Designing a nanobody against an actinomycete HutD-family protein

This site posed a problem of mixed chemistry. Built largely from loops, it set aromatic and aliphatic groups beside exposed backbone and charges of both signs. A binder had to cover the nonpolar surface while supplying partners for any polar groups it shielded from water.

The target, a HutD-family protein from Actinomycetes (possibly one domain of it): MDGTAVLRWDDLTVTPWKNGGGSTRGLASSPSGSTLADFDWRVSVAEVGADGPFSAFPRIDRVIMLVDGGTMVLDVDGVAHTLGRFDSLAFDGEAATTCRLPSGPTRDLNLMTRRGRARGSLVAVDVAGQYETVVGEGDVAVLVALTPGLILAPGRGLGALDSVMRDRPGSLRISGTGTLAEIRISPQR

The starting nanobody: QVQLQESGGGLVQAGGSLRLSCAASGINLEDYFMAWYRQTPGKQRERIAIIYDDGETNYVDSVKGRFTISRDDAKNTMYLQMNSLIPEDTAVYYCNLNGPDEGDKGSFWGRGTQVTVSS

Here is the predicted structure of the unmutated complex.
Amino acid sequence: MDGTAVLRWDDLTVTPWKNGGGSTRGLASSPSGSTLADFDWRVSVAEVGADGPFSAFPRIDRVIMLVDGGTMVLDVDGVAHTLGRFDSLAFDGEAATTCRLPSGPTRDLNLMTRRGRARGSLVAVDVAGQYETVVGEGDVAVLVALTPGLILAPGRGLGALDSVMRDRPGSLRISGTGTLAEIRISPQR
Amino acid sequence: QVQLQESGGGLVQAGGSLRLSCAASGINLEDYFMAWYRQTPGKQRERIAIIYDDGETNYVDSVKGRFTISRDDAKNTMYLQMNSLIPEDTAVYYCNLNGPDEGDKGSFWGRGTQVTVSS
């Protein structure tokens, strides 16, 4: 158990938004016991069901990736950005942000990191046979299956939006054919 | 419900000063971070100043040293002191309020106040 955890999409707690426009599943956050007000970093997937605003987060850097659905338009501080499947956008968490859903509901992978406490990246990776990533001391990796066809180990396949997390030194290996999102988080002092 | 009302805008000659106020009702400012935005015709809205709940501030380069954002939580009001105004500062100025709740609260905006700086 130390160092590697599998996070099944169907086991994640769904939190509806108070405005009724969507829901969020939290995948991981740090420190242990942290809230939306005091996390150093947080990984989540939003299900966005309607046009509308996103909450803002002080002192947070955000990356959003469109992981399901056709198209999403994010207006960030008055600038429109169009995201297609597996496109991502990095922006300031303080930004006034709204979305439009010209192709219907979407699912969005979110990475949030607190400036001065953590920094991170979120990139799509194509897997053709095998993929390995190495986690160093103090670092965290979260691999999110974006397609079916990915395998953590014999008998341990990953469905779409299942995730694997490692927070101790060592390797993560994924085999099969498909696409994953790799999230990397490191401390910043 | 939540209402933000800007005041203090108007016409001023270059080199002059104005103080904008943003009074909030229906919400307690102490839990929110706040910002001033401005918009000139034909351009996108720009965040020019931000103040956090602990009083820390940040400014875009074009206003650093000339503008000061502040908050008075007892009066439920945010301010923008604008000194050494130049014609390029001519814009509609908006106050903006955001909370930290994931996906729940959007931003709240004032209706804007016009600032016009004549040469």
């Amino acid at each position: 158990m130390d160092g590697t955890a599998v996070l099944r999409w169907d086991d994640l707690t769904v939190t509806p938004w108070k405005n009724g426009g969507g829901s969020t599943r939290g995948l991981a956050s740090s420190p242990s016991g942290s809230t939306l007000a005091d996390f150093d970093w947080r990984v989540s997937v939003a299900e966005v069901g309607a046009d509308g605003p996103f909450s803002a987060f002080p002192r947070i850097d955000r990356v959003i990736m469109l992981v399901d659905g056709g198209t999403m338009v994010l207006d960030v501080d008055g600038v429109a950005h169009t995201l297609g499947r597996f496109d991502s956008l990095a922006f300031d968490g303080e930004a006034a942000t709204t979305c439009r859903l010209p192709s219907g509901p979407t699912r969005d992978l979110n990475l949030m990191t607190r400036r001065g406490r953590a920094r991170g990246s979120l990139v799509a990776v194509d897997v053709a046979g095998q993929y390995e990533t190495v986690v160093g001391e103090g670092d965290v990796a979260v691999l999110v299956a974006l397609t079916p066809g990915l395998i953590l180990a014999p008998g341990r396949g990953l469905g779409a939006l299942d995730s694997v997390m490692r927070d101790r030194p060592g390797s993560l290996r994924i085999s099969g054919t498909g696409t994953l999102a790799e999230i990397r988080i490191s401390p910043q002092r | 419900q939540v209402q933000l009302q800007e005041s203090g805008g108007g016409l001023v000659q270059a080199g002059g000063s104005l103080r904008l106020s943003c009074a909030a009702s229906g919400i307690n400012l102490e839990d929110y971070f706040m910002a001033w935005y401005r918009q000139t015709p034909g351009k996108q809205r720009e965040r020019i100043a931000i103040i956090y709940d602990d009083g820390e501030t940040n400014y875009v380069d074009s206003v650093k040293g000339r503008f000061t954002i502040s908050r008075d939580d007892a009066k439920n009001t945010m301010y923008l002191q604008m000194n050494s105004l130049i014609p390029e500062d001519t814009a509609v100025y908006y106050c903006n309020l955001n909370g930290p709740d994931e996906g729940d609260k959007g931003s709240f905006w004032g209706r804007g106040t016009q600032v016009t700086v004549s040469s």

Every structure was modelled, and whether a replacement strengthened, weakened or preserved binding was decided by computation, without measurement. Residues are numbered sequentially along each chain, not by an antibody scheme. Each variant carried one replacement in the binder and was compared with the parent sequence, the best design up to that point.

1. D54W replaced a CDR2 aspartate that formed a salt bridge with target R59. The binder ended up with weaker predicted binding, and the parent was kept. The variant could not be placed reliably on the target, so its contacts were unknown. Exchanging a charge partner for a bulky, neutral ring was a plausible cause.

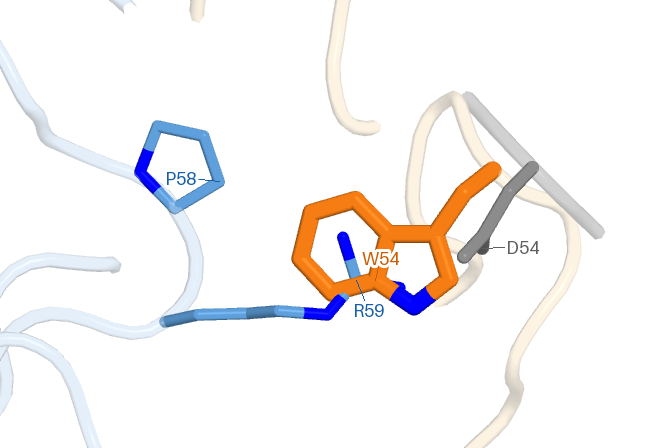
D54W laid onto the parent's pose near target P58 and R59, with the old side chain gray, the new one orange and target residues blue. Dashes in these pictures mark polar contacts in a single prediction; the text goes by what most predictions agree on, which may be fewer bonds.

2. D104G removed a CDR3 side chain that lay against target K18 and paired with its charge, while the backbone hydrogen-bonded to target S55. The variant showed a gain in computed affinity and became the parent. The backbone bond survived, binder G103 gained one to target N19, and binder K105 settled against K18. Glycine's small size and flexibility probably allowed a fit worth more than the salt bridge.

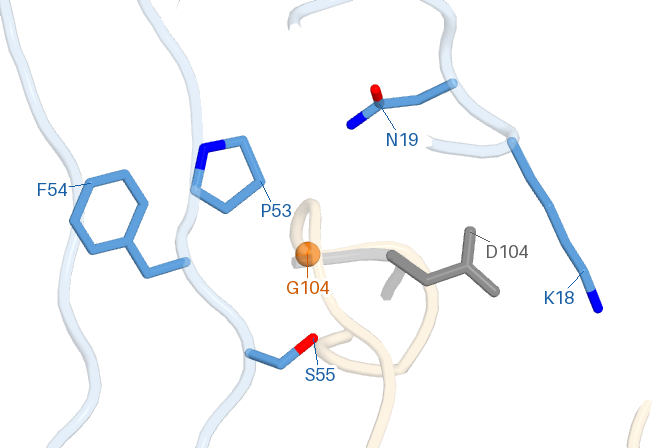
D104G with target K18, N19, P53, F54 and S55.

3. G99A added a methyl group to a CDR3 residue that grazed target S55 and A56. The binder bearing it outperformed the parent in the prediction and took its place. Alanine itself only brushed A56, but binder P100 shifted from target A37 to P58, binder Q44 bonded to the backbone of target G78, and binder K105 left target K18. The benefit may have been indirect, since alanine restricts the shapes a loop can adopt.

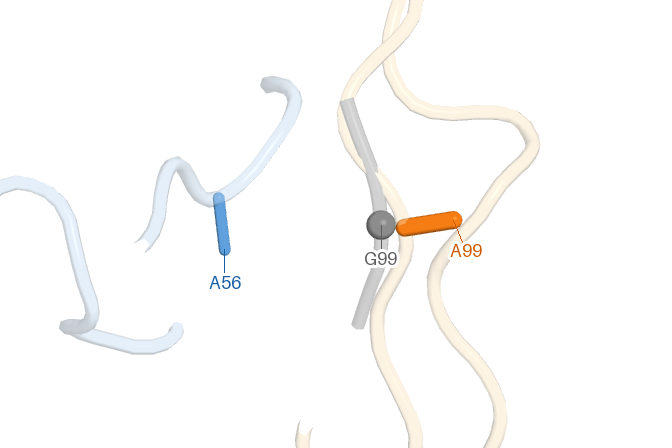
G99A beside target A56.

4. F33M altered the CDR1 ring that rested on target A56, F57, P58 and E94. It was predicted to be strongly detrimental to binding and was discarded. Methionine reached only P58 and E94, and binder P100 also lost P58. A flexible chain, although hydrophobic, apparently could not substitute for a broad, flat ring.

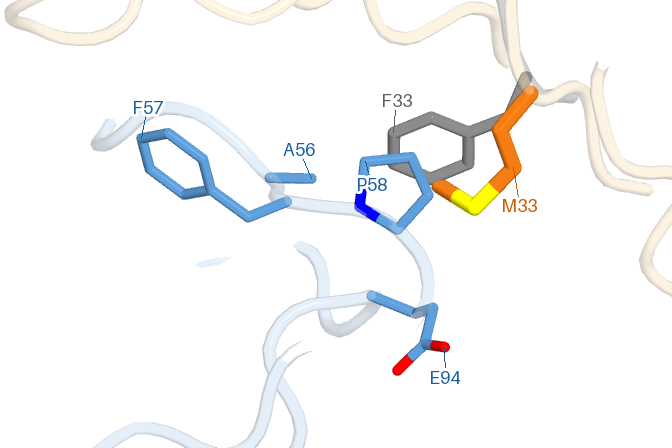
F33M with target A56, F57, P58 and E94.

5. D101Q changed a CDR3 aspartate that hydrogen-bonded to target S55 through both backbone and side chain. The modelled binder ended up binding about as well as before, so the parent stayed. Glutamine kept only the backbone bond, suggesting that the charge and the side-chain bond contributed little.

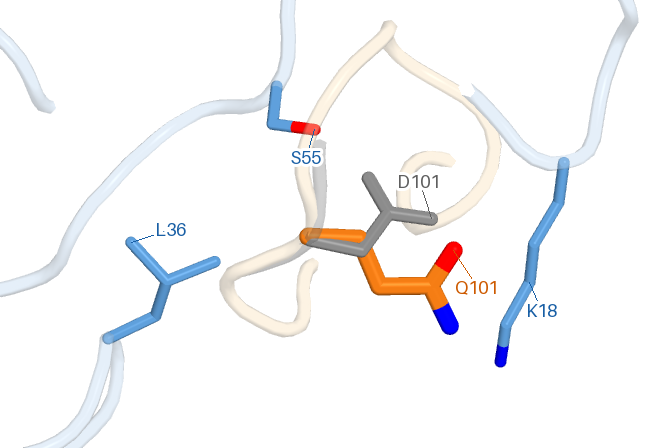
D101Q with target K18, L36 and S55.

6. E102K reversed a CDR3 charge. In the current parent, the glutamate lay against target W17, T24 and L36, hydrogen-bonded to T24 and formed a salt bridge with target R42. The result was a loss in predicted affinity, and the replacement was dropped. Lysine merely skimmed target S55, while binder F33 lost target F57 and binder Y37 lost target A96. Repulsion from R42 may have displaced the side chain and disturbed the wider interface.

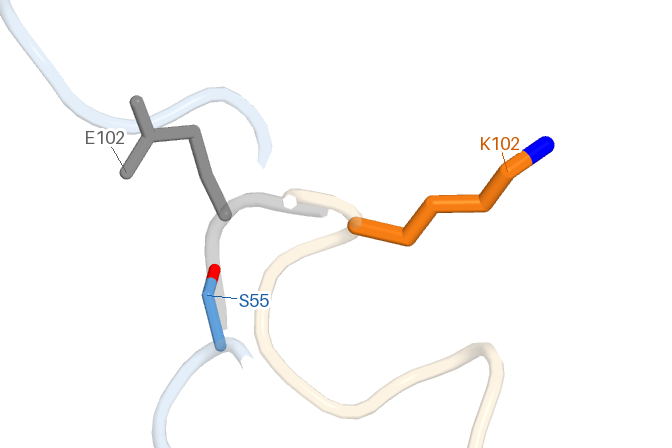
E102K near target S55, with the parent laid onto the variant's pose.

7. K105E reversed the charge of a CDR3 lysine that now rested on target N19. This binder far outperformed the parent in computed binding and succeeded it. Glutamate lay along target K18 and hydrogen-bonded to the backbone of N19. No salt bridge appeared, but an acid probably suited the surroundings of K18 better than another positive charge did.

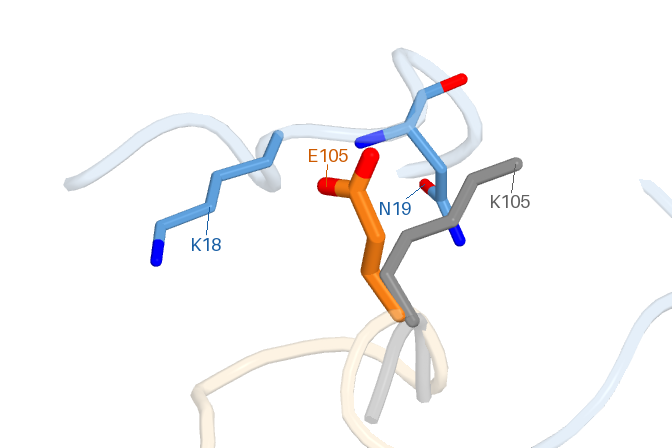
K105E with target K18 and N19.

8. P100L replaced a CDR3 proline nestled against target L36, F57 and P58. It was predicted to be detrimental to binding and was not retained. Leucine kept L36 and F57 and reached target A37, but gave up P58. Hydrophobicity alone seemed insufficient, and the missing P58 contact may have been the cost.

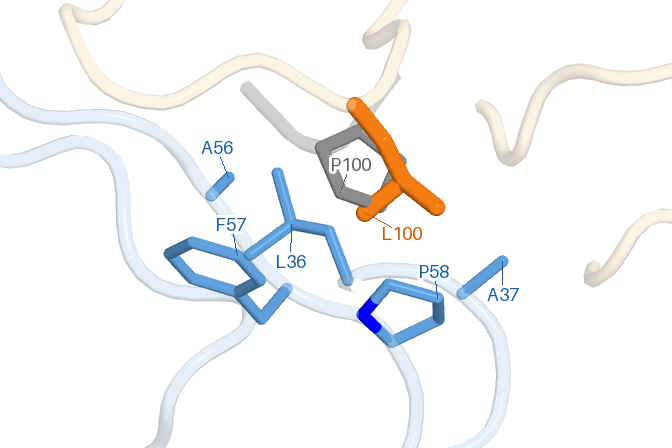
P100L with target L36, A37, A56, F57 and P58.

9. D101T revisited the CDR3 aspartate, which by now bonded to target S55 only through its backbone. The binder ended up with better predicted binding and became the parent. Threonine kept that bond, and binder E105 gained one to the backbone of target K18. Because glutamine had brought no gain, removing the charge was an unlikely explanation by itself. The short, branched side chain may have steadied the loop.

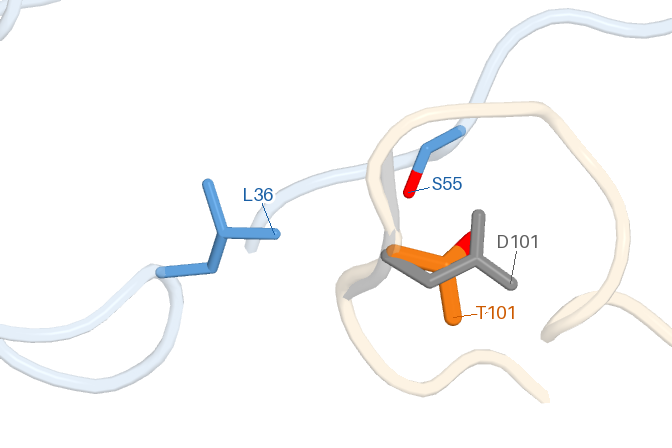
D101T with target L36 and S55.

10. F33S put a small polar residue in place of the CDR1 ring covering target A56, F57, P58 and E94. Computed affinity fell sharply, and the parent was kept. Serine touched only P58, and binder P100 again lost that residue. Binder R47 gained a bond to the E94 backbone but no longer lay against target D77. As with methionine, incomplete coverage of the patch was the likely cause.

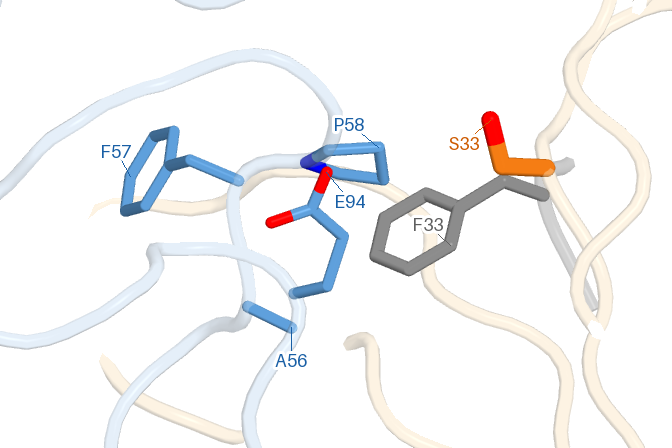
F33S with target A56, F57, P58 and E94.

11. G103Y introduced a ring at a CDR3 glycine that lightly touched target W17, F54 and S55. The binder fell far short of the parent in predicted binding and was set aside. Tyrosine lay against target W17 and K18, and both it and binder T101 made new bonds to S55, but binder P100 lost target P58. Accommodating the ring probably distorted the loop.

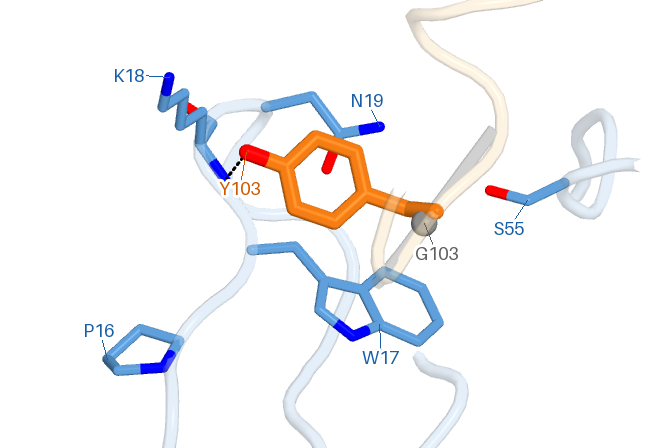
G103Y with target P16, W17, K18, N19 and S55.

12. G104Q restored a side chain at the CDR3 glycine that skirted target N19, P53, F54 and S55. It was predicted to harm binding, so glycine stayed. Glutamine contacted target W17, G52 and P53 and hydrogen-bonded to N19 and the target A50 backbone. Binder A99 gained a bond to S55, while binder E105 switched its backbone partner from target K18 to N19. The new bonds apparently did not repay the loss of glycine's freedom.

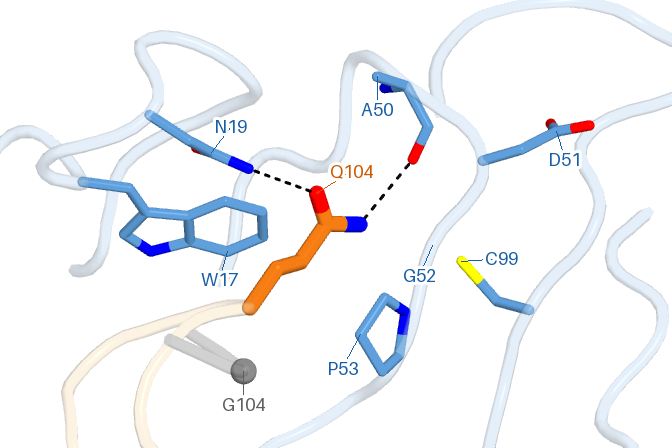
G104Q with target W17, N19, A50, D51, G52, P53 and C99.

13. P100F placed an aromatic ring where the CDR3 proline met target L36, F57 and P58. Predicted binding ended up about the same, and proline was retained. Phenylalanine kept these contacts and added target A37. Elsewhere, binder D53 paired with target R59, while binder E102 lost its bond to target T24. The contrast with leucine suggested that reaching P58 mattered more than proline's rigidity.

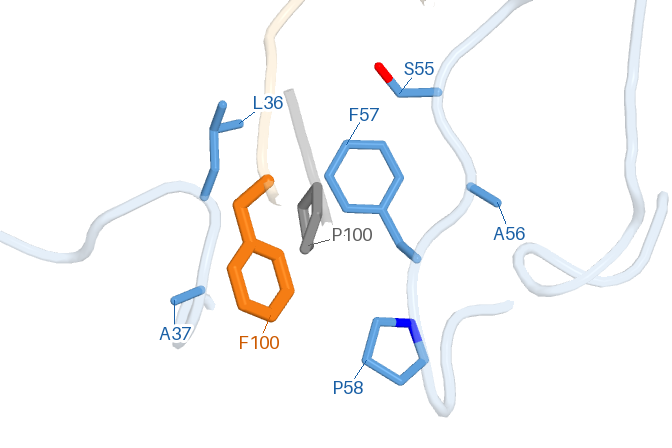
P100F with target L36, A37, S55, A56, F57 and P58.

14. G104Y placed a large ring at the CDR3 glycine bordering target N19, P53, F54 and S55. The variant showed a large loss in computed affinity and was discarded. Tyrosine spread over target W17 and the stretch from A50 to F54, bonding to the A50 backbone. Binder E105 again traded its bond to target K18 for one to N19. The extra contact probably came at the expense of the loop's preferred shape.

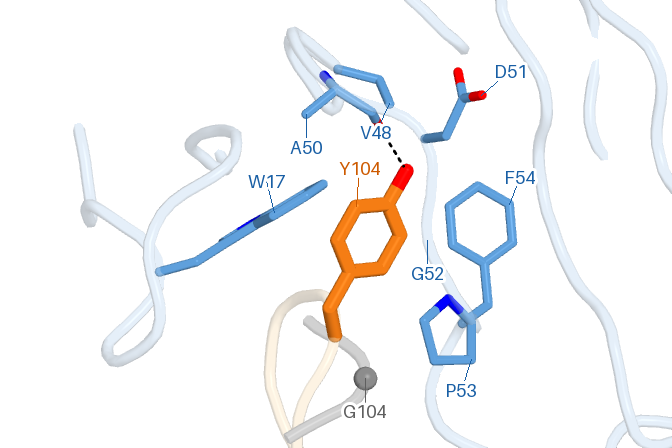
G104Y with target W17, V48, A50, D51, G52, P53 and F54.

15. E102Q neutralized the CDR3 glutamate that contacted target T15, T24 and L36, bonded to T24 and paired with target R42. The binder was predicted to perform like the parent, which remained in place. Glutamine lost the salt bridge but kept the rest and added target W17, while binder G104 bonded to the target P53 backbone. The negative charge thus seemed dispensable, and lysine had more likely suffered from its positive charge or from losing these other contacts.

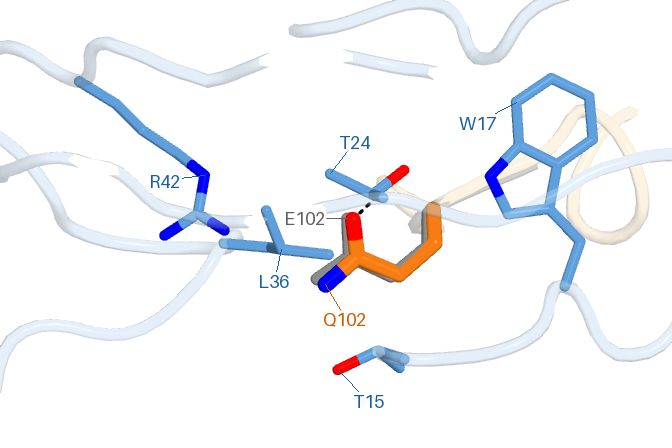
E102Q with target T15, W17, T24, L36 and R42.

16. G104F put a wholly nonpolar ring at the CDR3 glycine beside target N19, P53, F54 and S55. It was predicted to be detrimental to binding and was dropped. Phenylalanine reached target W17, G21, V48, C99 and A50 through F54, but binder P100 lost target L36 and P58, and binder E105 lost its bond to the target K18 backbone. Acidic, polar and aromatic side chains had all fared worse than glycine here, which pointed to a need for small size or backbone freedom.

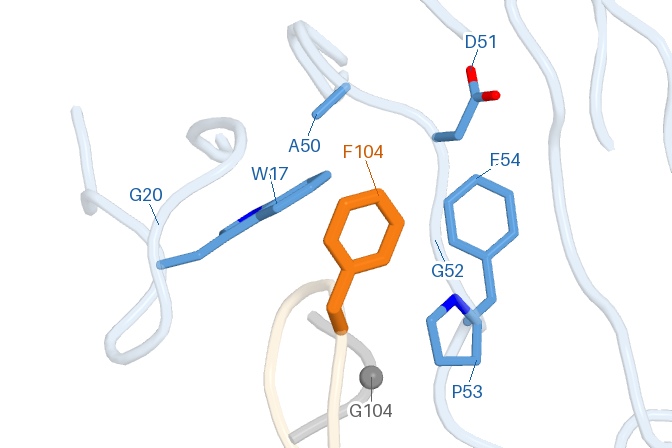
G104F with target W17, G20, A50, D51, G52, P53 and F54.

17. E56D shortened a CDR2 acid that formed a salt bridge with target R59. The binder was expected to bind about as well as before, and the parent was kept. Aspartate preserved the bridge, and binder G104 gained a bond to the target P53 backbone. The long, flexible arginine could presumably reach either acid.

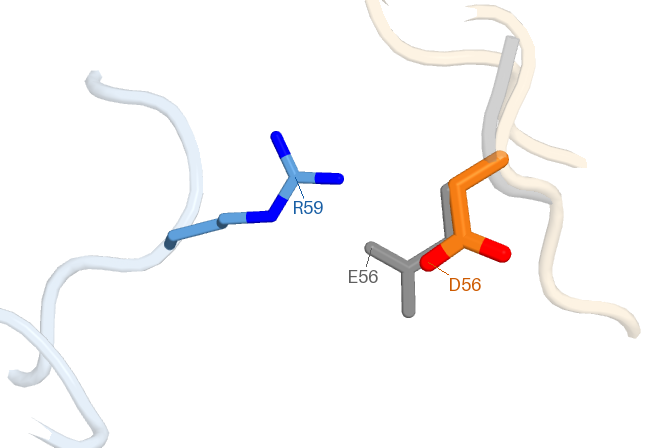
E56D with target R59.

18. N98I made a polar CDR3 residue hydrophobic where it rested on target A56. Predicted affinity dropped steeply, and asparagine stayed. Isoleucine touched both A56 and target P58, but binder F33 lost target A56, F57 and E94. The branched side chain probably crowded that ring out of position.

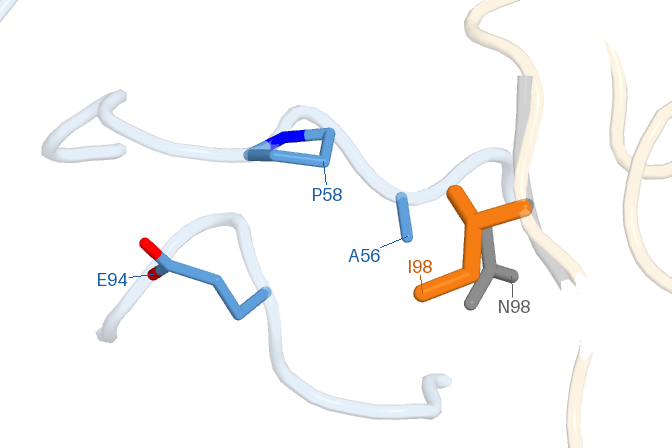
N98I with target A56, P58 and E94.

The best design overall carried G99A, D101T, D104G and K105E, all in CDR3. It was predicted to bind far better than the starting nanobody, with a confidently modelled interface.

Its sequence: QVQLQESGGGLVQAGGSLRLSCAASGINLEDYFMAWYRQTPGKQRERIAIIYDDGETNYVDSVKGRFTISRDDAKNTMYLQMNSLIPEDTAVYYCNLNAPTEGGEGSFWGRGTQVTVSS

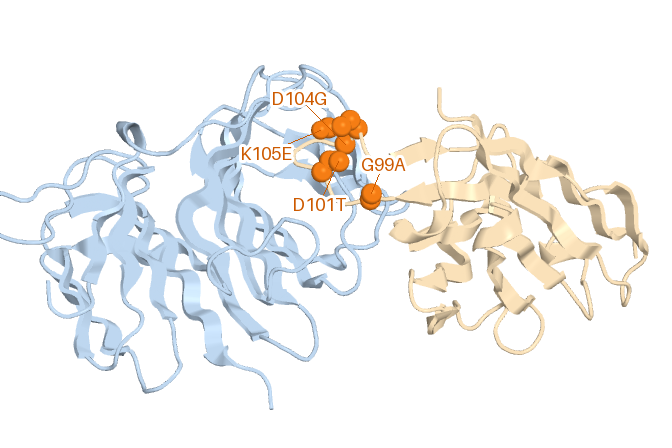
The final complex, with the target pale blue, the binder pale orange and side chains that differ from the start as orange spheres.

The predictions favored a binder that covered the target's A56, F57 and P58 patch with phenylalanine at 33, supported by asparagine at 98 and proline or phenylalanine at 100. Acids at binder 54 and 56 faced target R59, with either length accepted at 56. Binder Y37, Q44, R47, I50, Y52 and W109 completed the interface around target D77, G78, E94 and A96, but were never varied, so their preferences remained unknown.

Within CDR3, the predictions favored alanine at 99, threonine at 101 with its backbone bonded to target S55, glutamate or glutamine at 102 against target T24, glycine at 103 and 104, and glutamate at 105 beside target K18. They argued against lysine at 102 or 105, tryptophan at 54, leucine at 100, and anything that removed or displaced the F33 ring. They also argued against bulk at 103 and 104, where added contacts consistently came with weaker computed binding.